Side-chain choices for a minibinder against a WYL domain

The chemical problem at this site was that greasy side chains, backbone hydrogen-bonding groups and arginines lay close together, so a binder had to cover hydrophobic surface while accommodating the polar groups around it. The target was a WYL domain-containing protein from Ectothiorhodospiraceae, and the binder had 91 residues. All structures and effects on binding here were computed, and none was tested experimentally.

Target sequence: MLHRACVQRRAIPIEYVSKRRTAAIWFSPHTLVRDVARIHFRGYGSWSDNQPGYYVDLVPSRIYRVLGNSDHSRYVGPDADKEWNERVTLTFQLNPKLPENIRKTLCLEHEENRNRTVFDTLVIPDVRRALRRYVERSLQYRFFSGSLYHIWIPDNPPDP

Starting binder: SPPSAFKSEDDAEKFLERLLDNKHGIVLAVPVADLKAIINNPFLLSALARLFADASDDDDDDDDEDGRKRTILEELAYIIRFLRQLRRDDE

The two are predicted to dock like this:
């Protein structure tokens, strides 16, 4: 029983290609995330035994190769991922500069603001802080008839 | 743990939706601890692929001459290969 649970939690040595360079990372993925634009793994990355690692979001198609065997003793799980475990409420204002036909269309599509009488405000509770930027990016811009519009303008304090 | 089989793809999708941390319906999150069971169950894997492919993107870029904009299924193939490096000795 205990041995099987431990074996499922492994760090894997990968070669990851970033914009600037390729890096070797001991990566401990804990969550697969799908936003509107792409898929990423969130997990703990360790670049050096001499420096603390940190939690990162990695794009799977940028994992160039696996460098060796996985290792359960190097695994760092999600319990210490503060931004993952913290939750925030996000608030957005409908862009007042939108054409009226677009505003009407968006009001008809609005499902998440069912407890509000104000059409121009969208409130999304219980968002993991680590996912805030993806939620904000997903809601801000949308194409209508080939033009890109700024739809929902975030109205939230900066992260601490 | 998931059942070994489902009566339909709809039943597998409903089971999978209960595992997702998706209270707002905007960003889907699947714990890696659950992914091993999902990728080894063809009904759950098919349901995951459908949920991830159903991203609401009004501009469905018809074709991308650059292979970088491949289907969600191709991205899932990279993910499955990577997760196999996390497998136990008894696999």
């Amino acid at each position: 029983m205990l041995h099987r649970a431990c074996v499922q939690r492994r760090a894997i040595p990968i070669e990851y290609v970033s914009k600037r360079r390729t890096a070797a990372i001991w990566f401990s993925p804990h969550t697969l995330v799908r936003d509107v634009a792409r898929i990423h793994f969130r997990g703990y990355g360790s670049w050096s035994d001499n420096q603390p690692g940190y939690y990162v979001d990695l794009v799977p198609s940028r994992i160039y190769r696996v460098l060796g065997n996985s290792d359960h003793s190097r695994y760092v799980g999600p319990d210490a991922d503060k931004e993952w475990n913290e939750r925030v409420t996000l608030t957005f204002q409908l862009n007042p500069k939108l054409p009226e036909n677009i505003r009407k269309t968006l009001c008809l599509e609005h499902e998440e603001n069912r407890n509000r009488t104000v059409f121009d405000t969208l409130v999304i509770p219980d968002v993991r802080r680590a996912l805030r930027r993806y939620v904000e990016r997903s809601l801000q811009y949308r194409f209508f008839s080939g033009s890109l519009y700024h739809i929902w303008i975030p109205d939230n304090p900066p992260d601490p | 743990s998931p059942p070994s089989a489902f009566k339909s793809e709809d039943d597998a999708e409903k089971f999978l939706e209960r595992l997702l941390d998706n209270k707002h319906g905007i960003v889907l999150a699947v714990p890696v601890a659950d992914l091993k069971a999902i990728i080894n169950n063809p009904f759950l894997l098919s349901a995951l692929a459908r949920l991830f492919a159903d991203a609401s993107d009004d501009d469905d870029d018809d074709d991308d001459e650059d292979g970088r904009k491949r289907t969600i299924l191709e991205e899932l193939a990279y993910i499955i290969r990577f997760l196999r490096q996390l497998r136990r000795d008894d696999e």

Initially, the binder's second strand paired with the target's backbone at L32 and R34, while its fourth helix lay across the target's I12, I14, I39 and F41. Each mutant was built on and compared with the working design, meaning the best so far. Swaps always refer to binder residues.

For V27W+L35I+I79F, binding probably deteriorated sharply, and no reliable bound arrangement emerged. V27 had rested on the target's D35, L131, Y134 and V135, L35 on its L32, and I79 on its L32, I39, F41 and P60. Two large aromatics may have overfilled these spaces, though no single swap could be blamed.

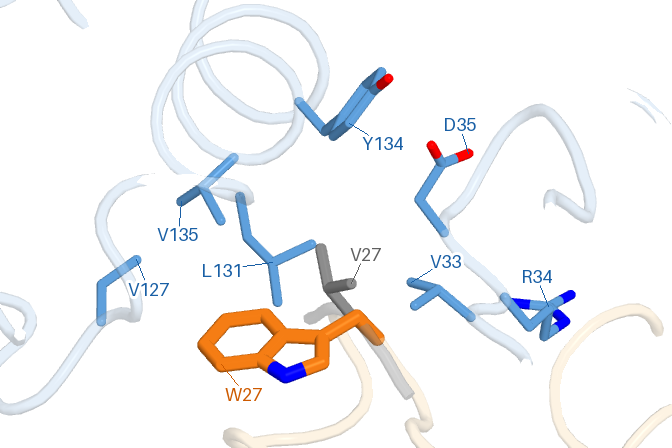
V27W near the target's L131, Y134 and V135, with the old side chain gray, the new one orange and target residues blue. Each close-up shows one of several predicted models, with close polar atoms joined by dashes; only those that persist from model to model count as bonds in the text.

The bottom line on A29V+P31M was poorer predicted binding. In the second strand, valine kept alanine's contact with the target's W84, and methionine reached its T31 and W84. However, the binder's I26 left the target's V135 and L139, and V27 left its L131. Added bulk may have disturbed packing further along the strand.

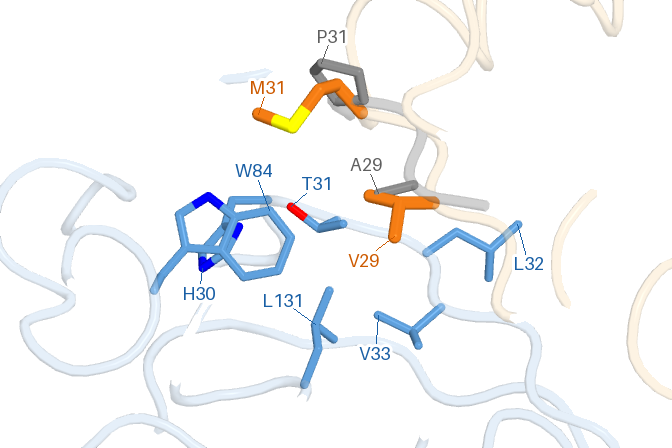
A29V+P31M beside the target's T31 and W84.

The binder with R68E+I72L was predicted to underperform the working design. Neither residue at 68 had a steady contact. Leucine at 72, in the fourth helix, retained the target's R34 and I39 and added R38, so the contacts offered no clear explanation.

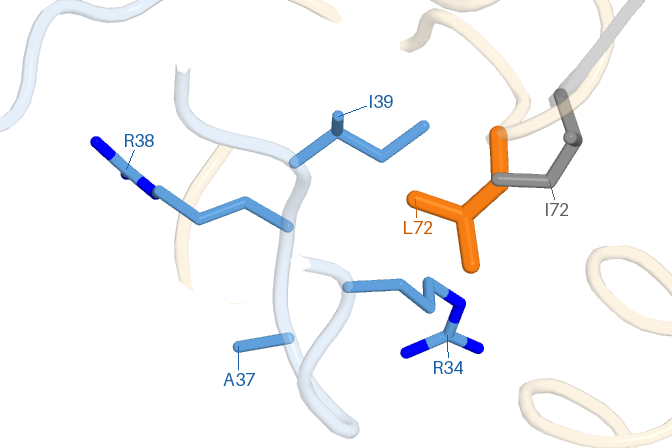
I72L among the target's R34, A37, R38 and I39.

The F52D+R68L+R88M mutant was expected to bind less tightly. F52, in the third helix, had covered the target's L32, R34 and I39, whereas aspartate held no lasting contact and the binder shifted. L68 reached the target's A37, and position 88 stayed unengaged. Replacing an aromatic ring with a charge plausibly cost the most.

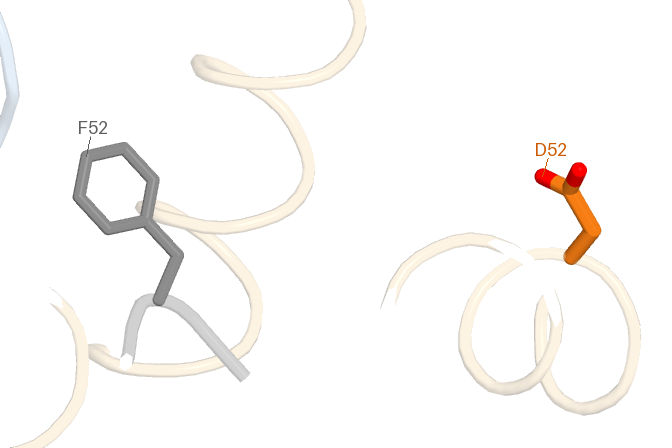
F52D with the old binder laid onto the new pose and no target residue near enough to draw.

For L35Q+Y78K, binding probably became much weaker, and modeling found no convincing complex. L35, in the second helix, had touched the target's L32, and Y78 its S61. A polar amide may have suited that leucine contact badly, but the lysine could also have contributed.

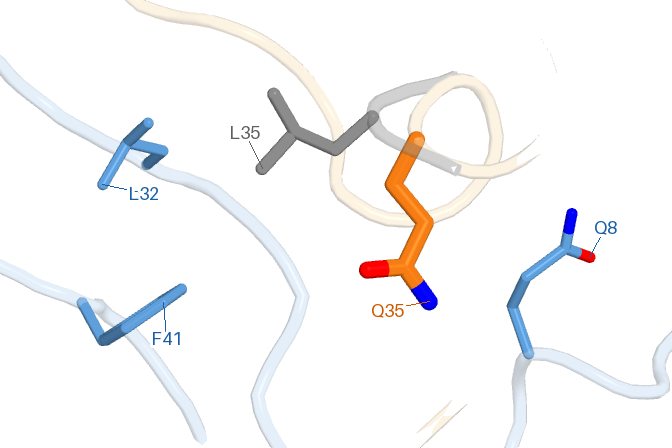
L35Q near the target's Q8, L32 and F41.

The verdict on F52L+E75Q+R87K was far poorer predicted binding, again without a dependable pose. The swaps removed the ring over the target's L32, R34 and I39, neutralized an acid beside its I39, and altered an unengaged position. Leucine may have been an inadequate substitute for the ring, although its effect was not isolated.

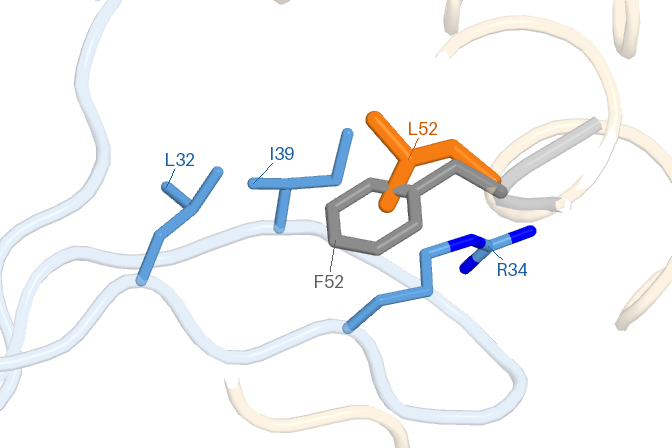
F52L beside the target's L32, R34 and I39.

The binder with R87D was predicted to outbind the working design and took its place. The original arginine, late in the fourth helix, had no steady partner, while aspartate formed a salt bridge with the target's R4. The binder's I72 also gained the target's R38, and Y78 hydrogen-bonded to its I63 backbone. Either the new charge pair or this wider adjustment could have helped.

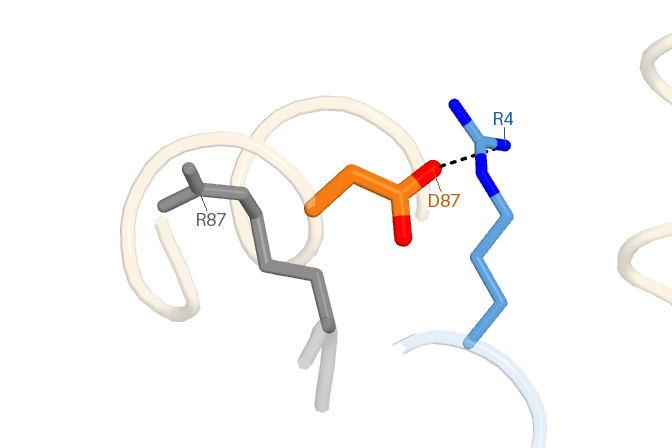
R87D beside the target's R4.

The D21E+V32T+I79A mutant was expected to bind more tightly and was carried forward. In the first strand, E21 kept the salt bridges to the target's R87 and R128 and added packing on R128. Threonine at 32, similar in shape to valine, preserved the second helix's packing while adding hydrogen bonds to the target's P29 and H30 backbone. A79 gave up the target's L32 and I39 but kept F41 and P60, and the binder's L83 now reached F41. The hydroxyl was an attractive explanation, but the credit belonged to the set.

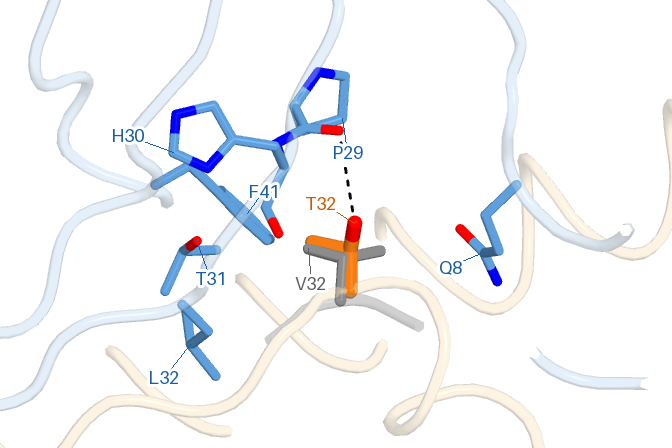
V32T against the target's P29, H30, T31 and F41.

For V27L+D34W+D60I, binding probably deteriorated. L27 added the target's D35 and V135 to the existing L131 contact, and I60, in a loop, found its V36. Tryptophan at 34 lost aspartate's salt bridge to the target's R4 and gained no steady partner, a loss that may have outweighed the extra packing.

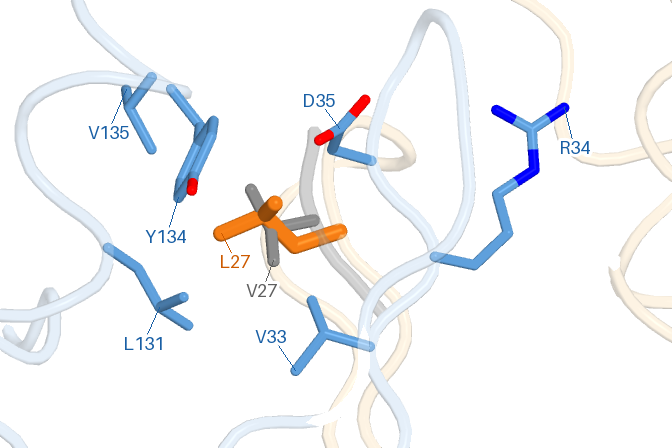
V27L near the target's D35, L131 and V135.

On V27I+E75D, the bottom line was improved predicted binding, making this the working design. Position 27 traded the target's L131 for D35 and V135. The shorter acid at 75 exchanged hydrogen bonds with the target's S61 for a salt bridge to its R38 and a hydrogen bond to its I39 backbone. The binder's G25 also gained a backbone hydrogen bond to the target's R34. Both swaps plausibly improved the fit along this stretch.

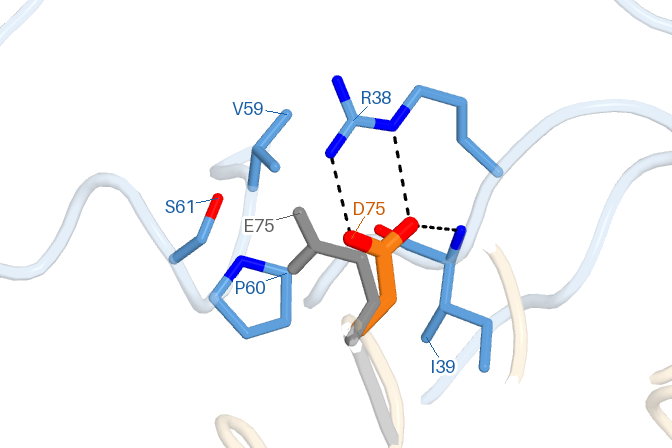
E75D among the target's R38, I39 and S61.

The binder with I26E was predicted to fall short of the working design. Isoleucine in the second strand had lain against the target's V135 and L139. Glutamate touched its V36 instead, and the binder's G25 lost its hydrogen bond. A carboxylate apparently could not replace hydrophobic packing here.

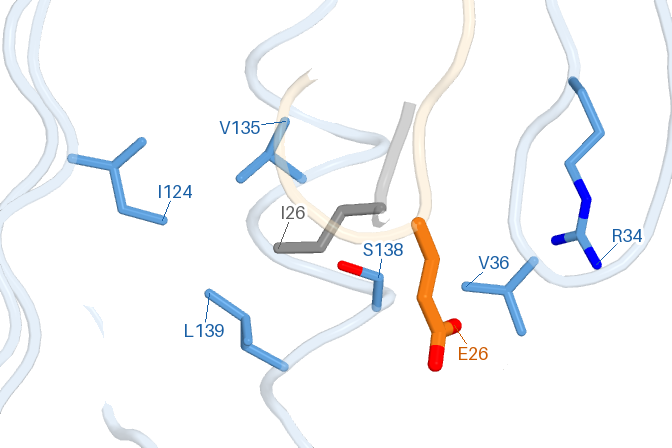
I26E near the target's V36, V135 and L139.

The V30Y+L86I mutant was expected to bind far less tightly. Position 30 still paired with the target's L32 backbone, and 86 still touched its I12. Elsewhere, the binder's G25, T71 and I72 lost contacts with the target's R34, R38 and A37, respectively. That suggested poorer seating but did not fully explain so large a drop.

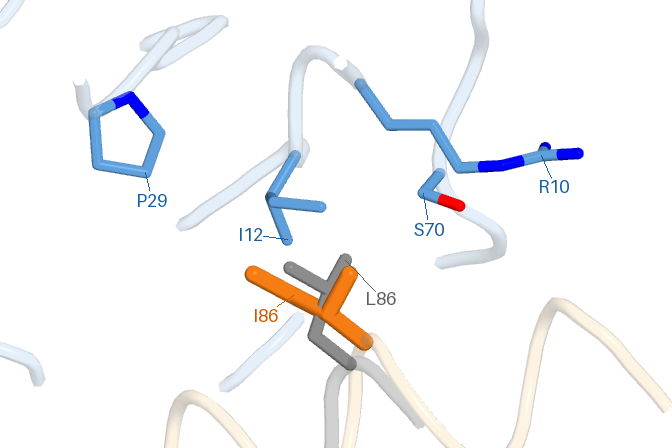
L86I near the target's R10 and I12.

For L35V+I72R+Y78G, binding probably stayed about the same, so the working design remained. Valine preserved the contact with the target's L32, while glycine surrendered most of tyrosine's packing on its P60 and S61. R72 approached the like-charged target R34 but still packed on R34 and I39, and hydrogen-bonded to the V36 backbone. Gains and losses may have canceled.

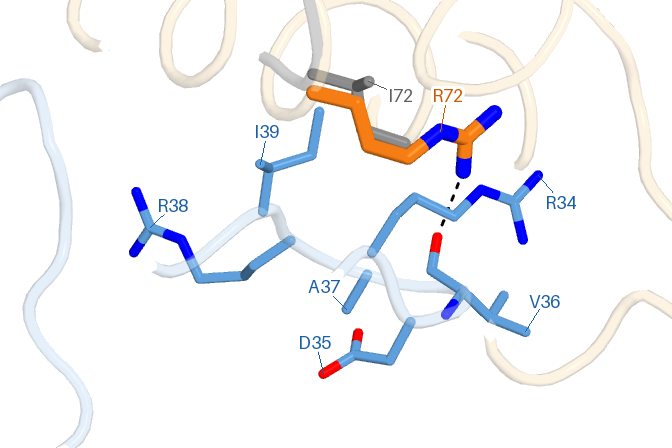
I72R beside the target's R34, V36, R38 and I39.

The verdict on A33S was essentially unaffected predicted binding, and it was not kept. Both alanine and serine, in the second helix, only grazed the target's Q8, which probably left the hydroxyl little to do.

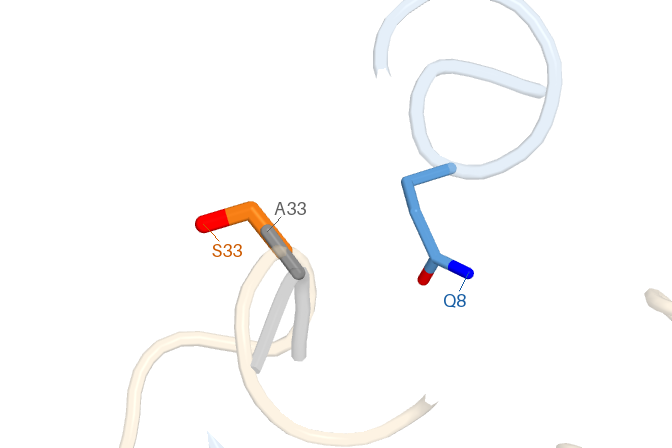
A33S beside the target's Q8.

The binder with D59A+E74R+D87K was predicted to roughly match the working design and was set aside. The loop residue D59 had merely brushed the target's R142 and F143, and neither A59 nor K87 found a steady partner. R74 sat near the like-charged target R38. By then D87 only skimmed the target's Q8, its earlier salt bridge gone, which may explain why charge reversal was tolerated.

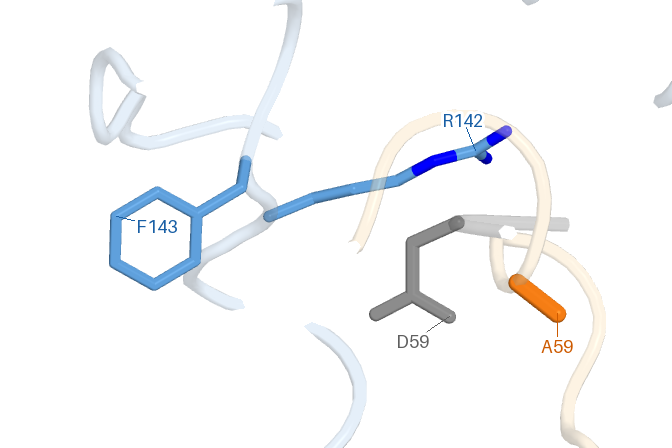
D59A near the target's R142 and F143.

The V30Y+L86I+D90A mutant was expected to bind much less tightly. Positions 30 and 86 again kept their contacts, while A90 replaced a salt bridge to the target's R10 with packing on its V7 and R10. Since V30Y+L86I had already fared badly, the cost of D90A itself was unclear.

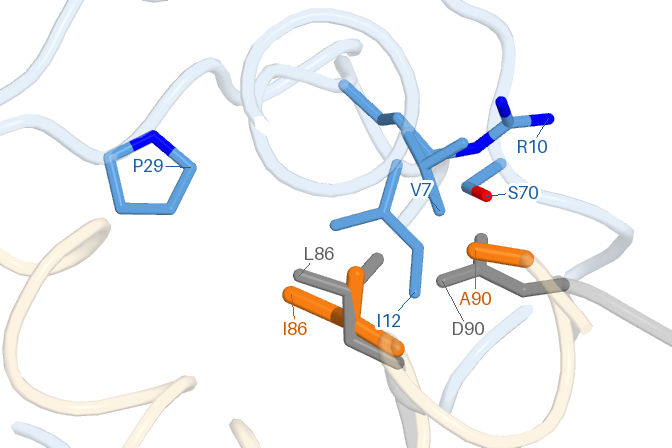
D90A+L86I near the target's V7, R10 and I12.

For D62I+I72E, binding probably deteriorated severely. Loop position 62 stayed at the fringe of the target's F143. Glutamate at 72 lost isoleucine's packing on the target's R34, A37 and I39 without forming a salt bridge, and the binder's L76 also left I39. Nearby arginines apparently could not compensate for that lost packing.

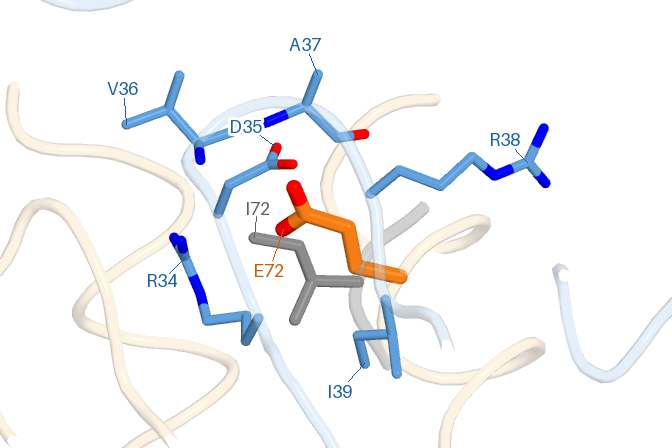
I72E beside the target's R34, A37, R38 and I39.

The bottom line on A33S+I72R was little change in predicted binding, and the working design stayed. S33 again just brushed the target's Q8, while R72 packed on its R34, R38 and I39 and hydrogen-bonded to its V36 backbone. Arginine's long aliphatic stem seemingly supplied the packing that glutamate had not.

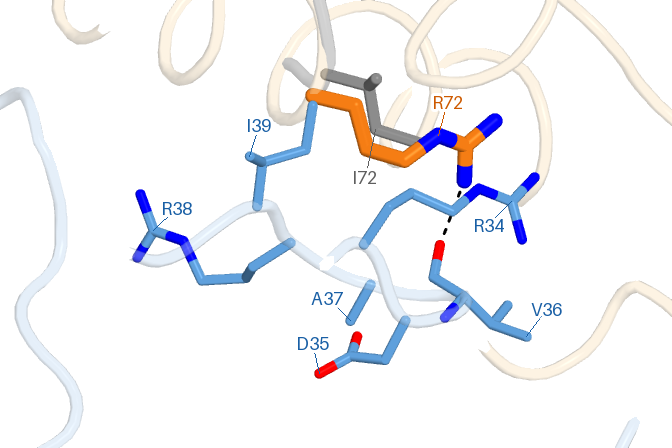
I72R among the target's R34, V36, R38 and I39.

The best design overall carried D21E+V27I+V32T+E75D+I79A+R87D. It had a confidently modeled interface and was predicted to bind far better than the starting binder.

Final binder: SPPSAFKSEDDAEKFLERLLENKHGIILAVPTADLKAIINNPFLLSALARLFADASDDDDDDDDEDGRKRTILEDLAYAIRFLRQLDRDDE

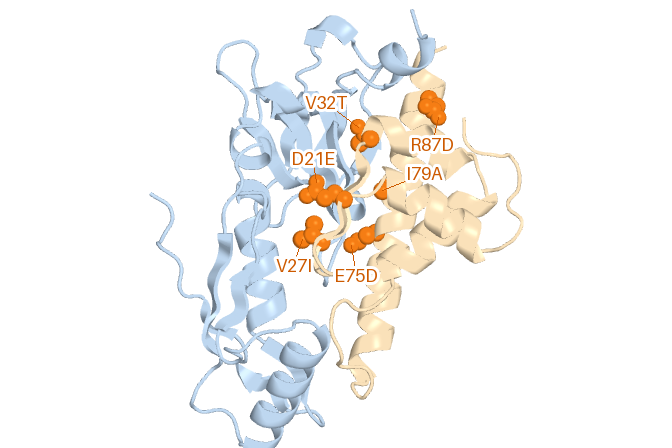
The final complex, with the target pale blue, the binder pale orange and side chains that differ from the start as orange spheres.

Taken together, the predictions favored a binder strand paired with the target's L32 and R34 backbone, with hydrophobic I26 and I27 against its V135 region. They favored aromatic F52 and aliphatic position 35 over the target's L32, and a residue at 72 able to pack on its R34 and I39, with isoleucine or arginine serving similarly. F82, never varied, covered the target's I12, I14 and F41 beside a small A79. The preferred polar groups, all introduced alongside other swaps, had definite partners: T32 with the target's P29 and H30 backbone, D75 with its R38, and E21 with its R87 and R128. The predictions argued against glutamate at 26 or 72 and against V30Y+L86I, and less conclusively against replacing F52, making 35 polar or crowding 27 and 79 with aromatics.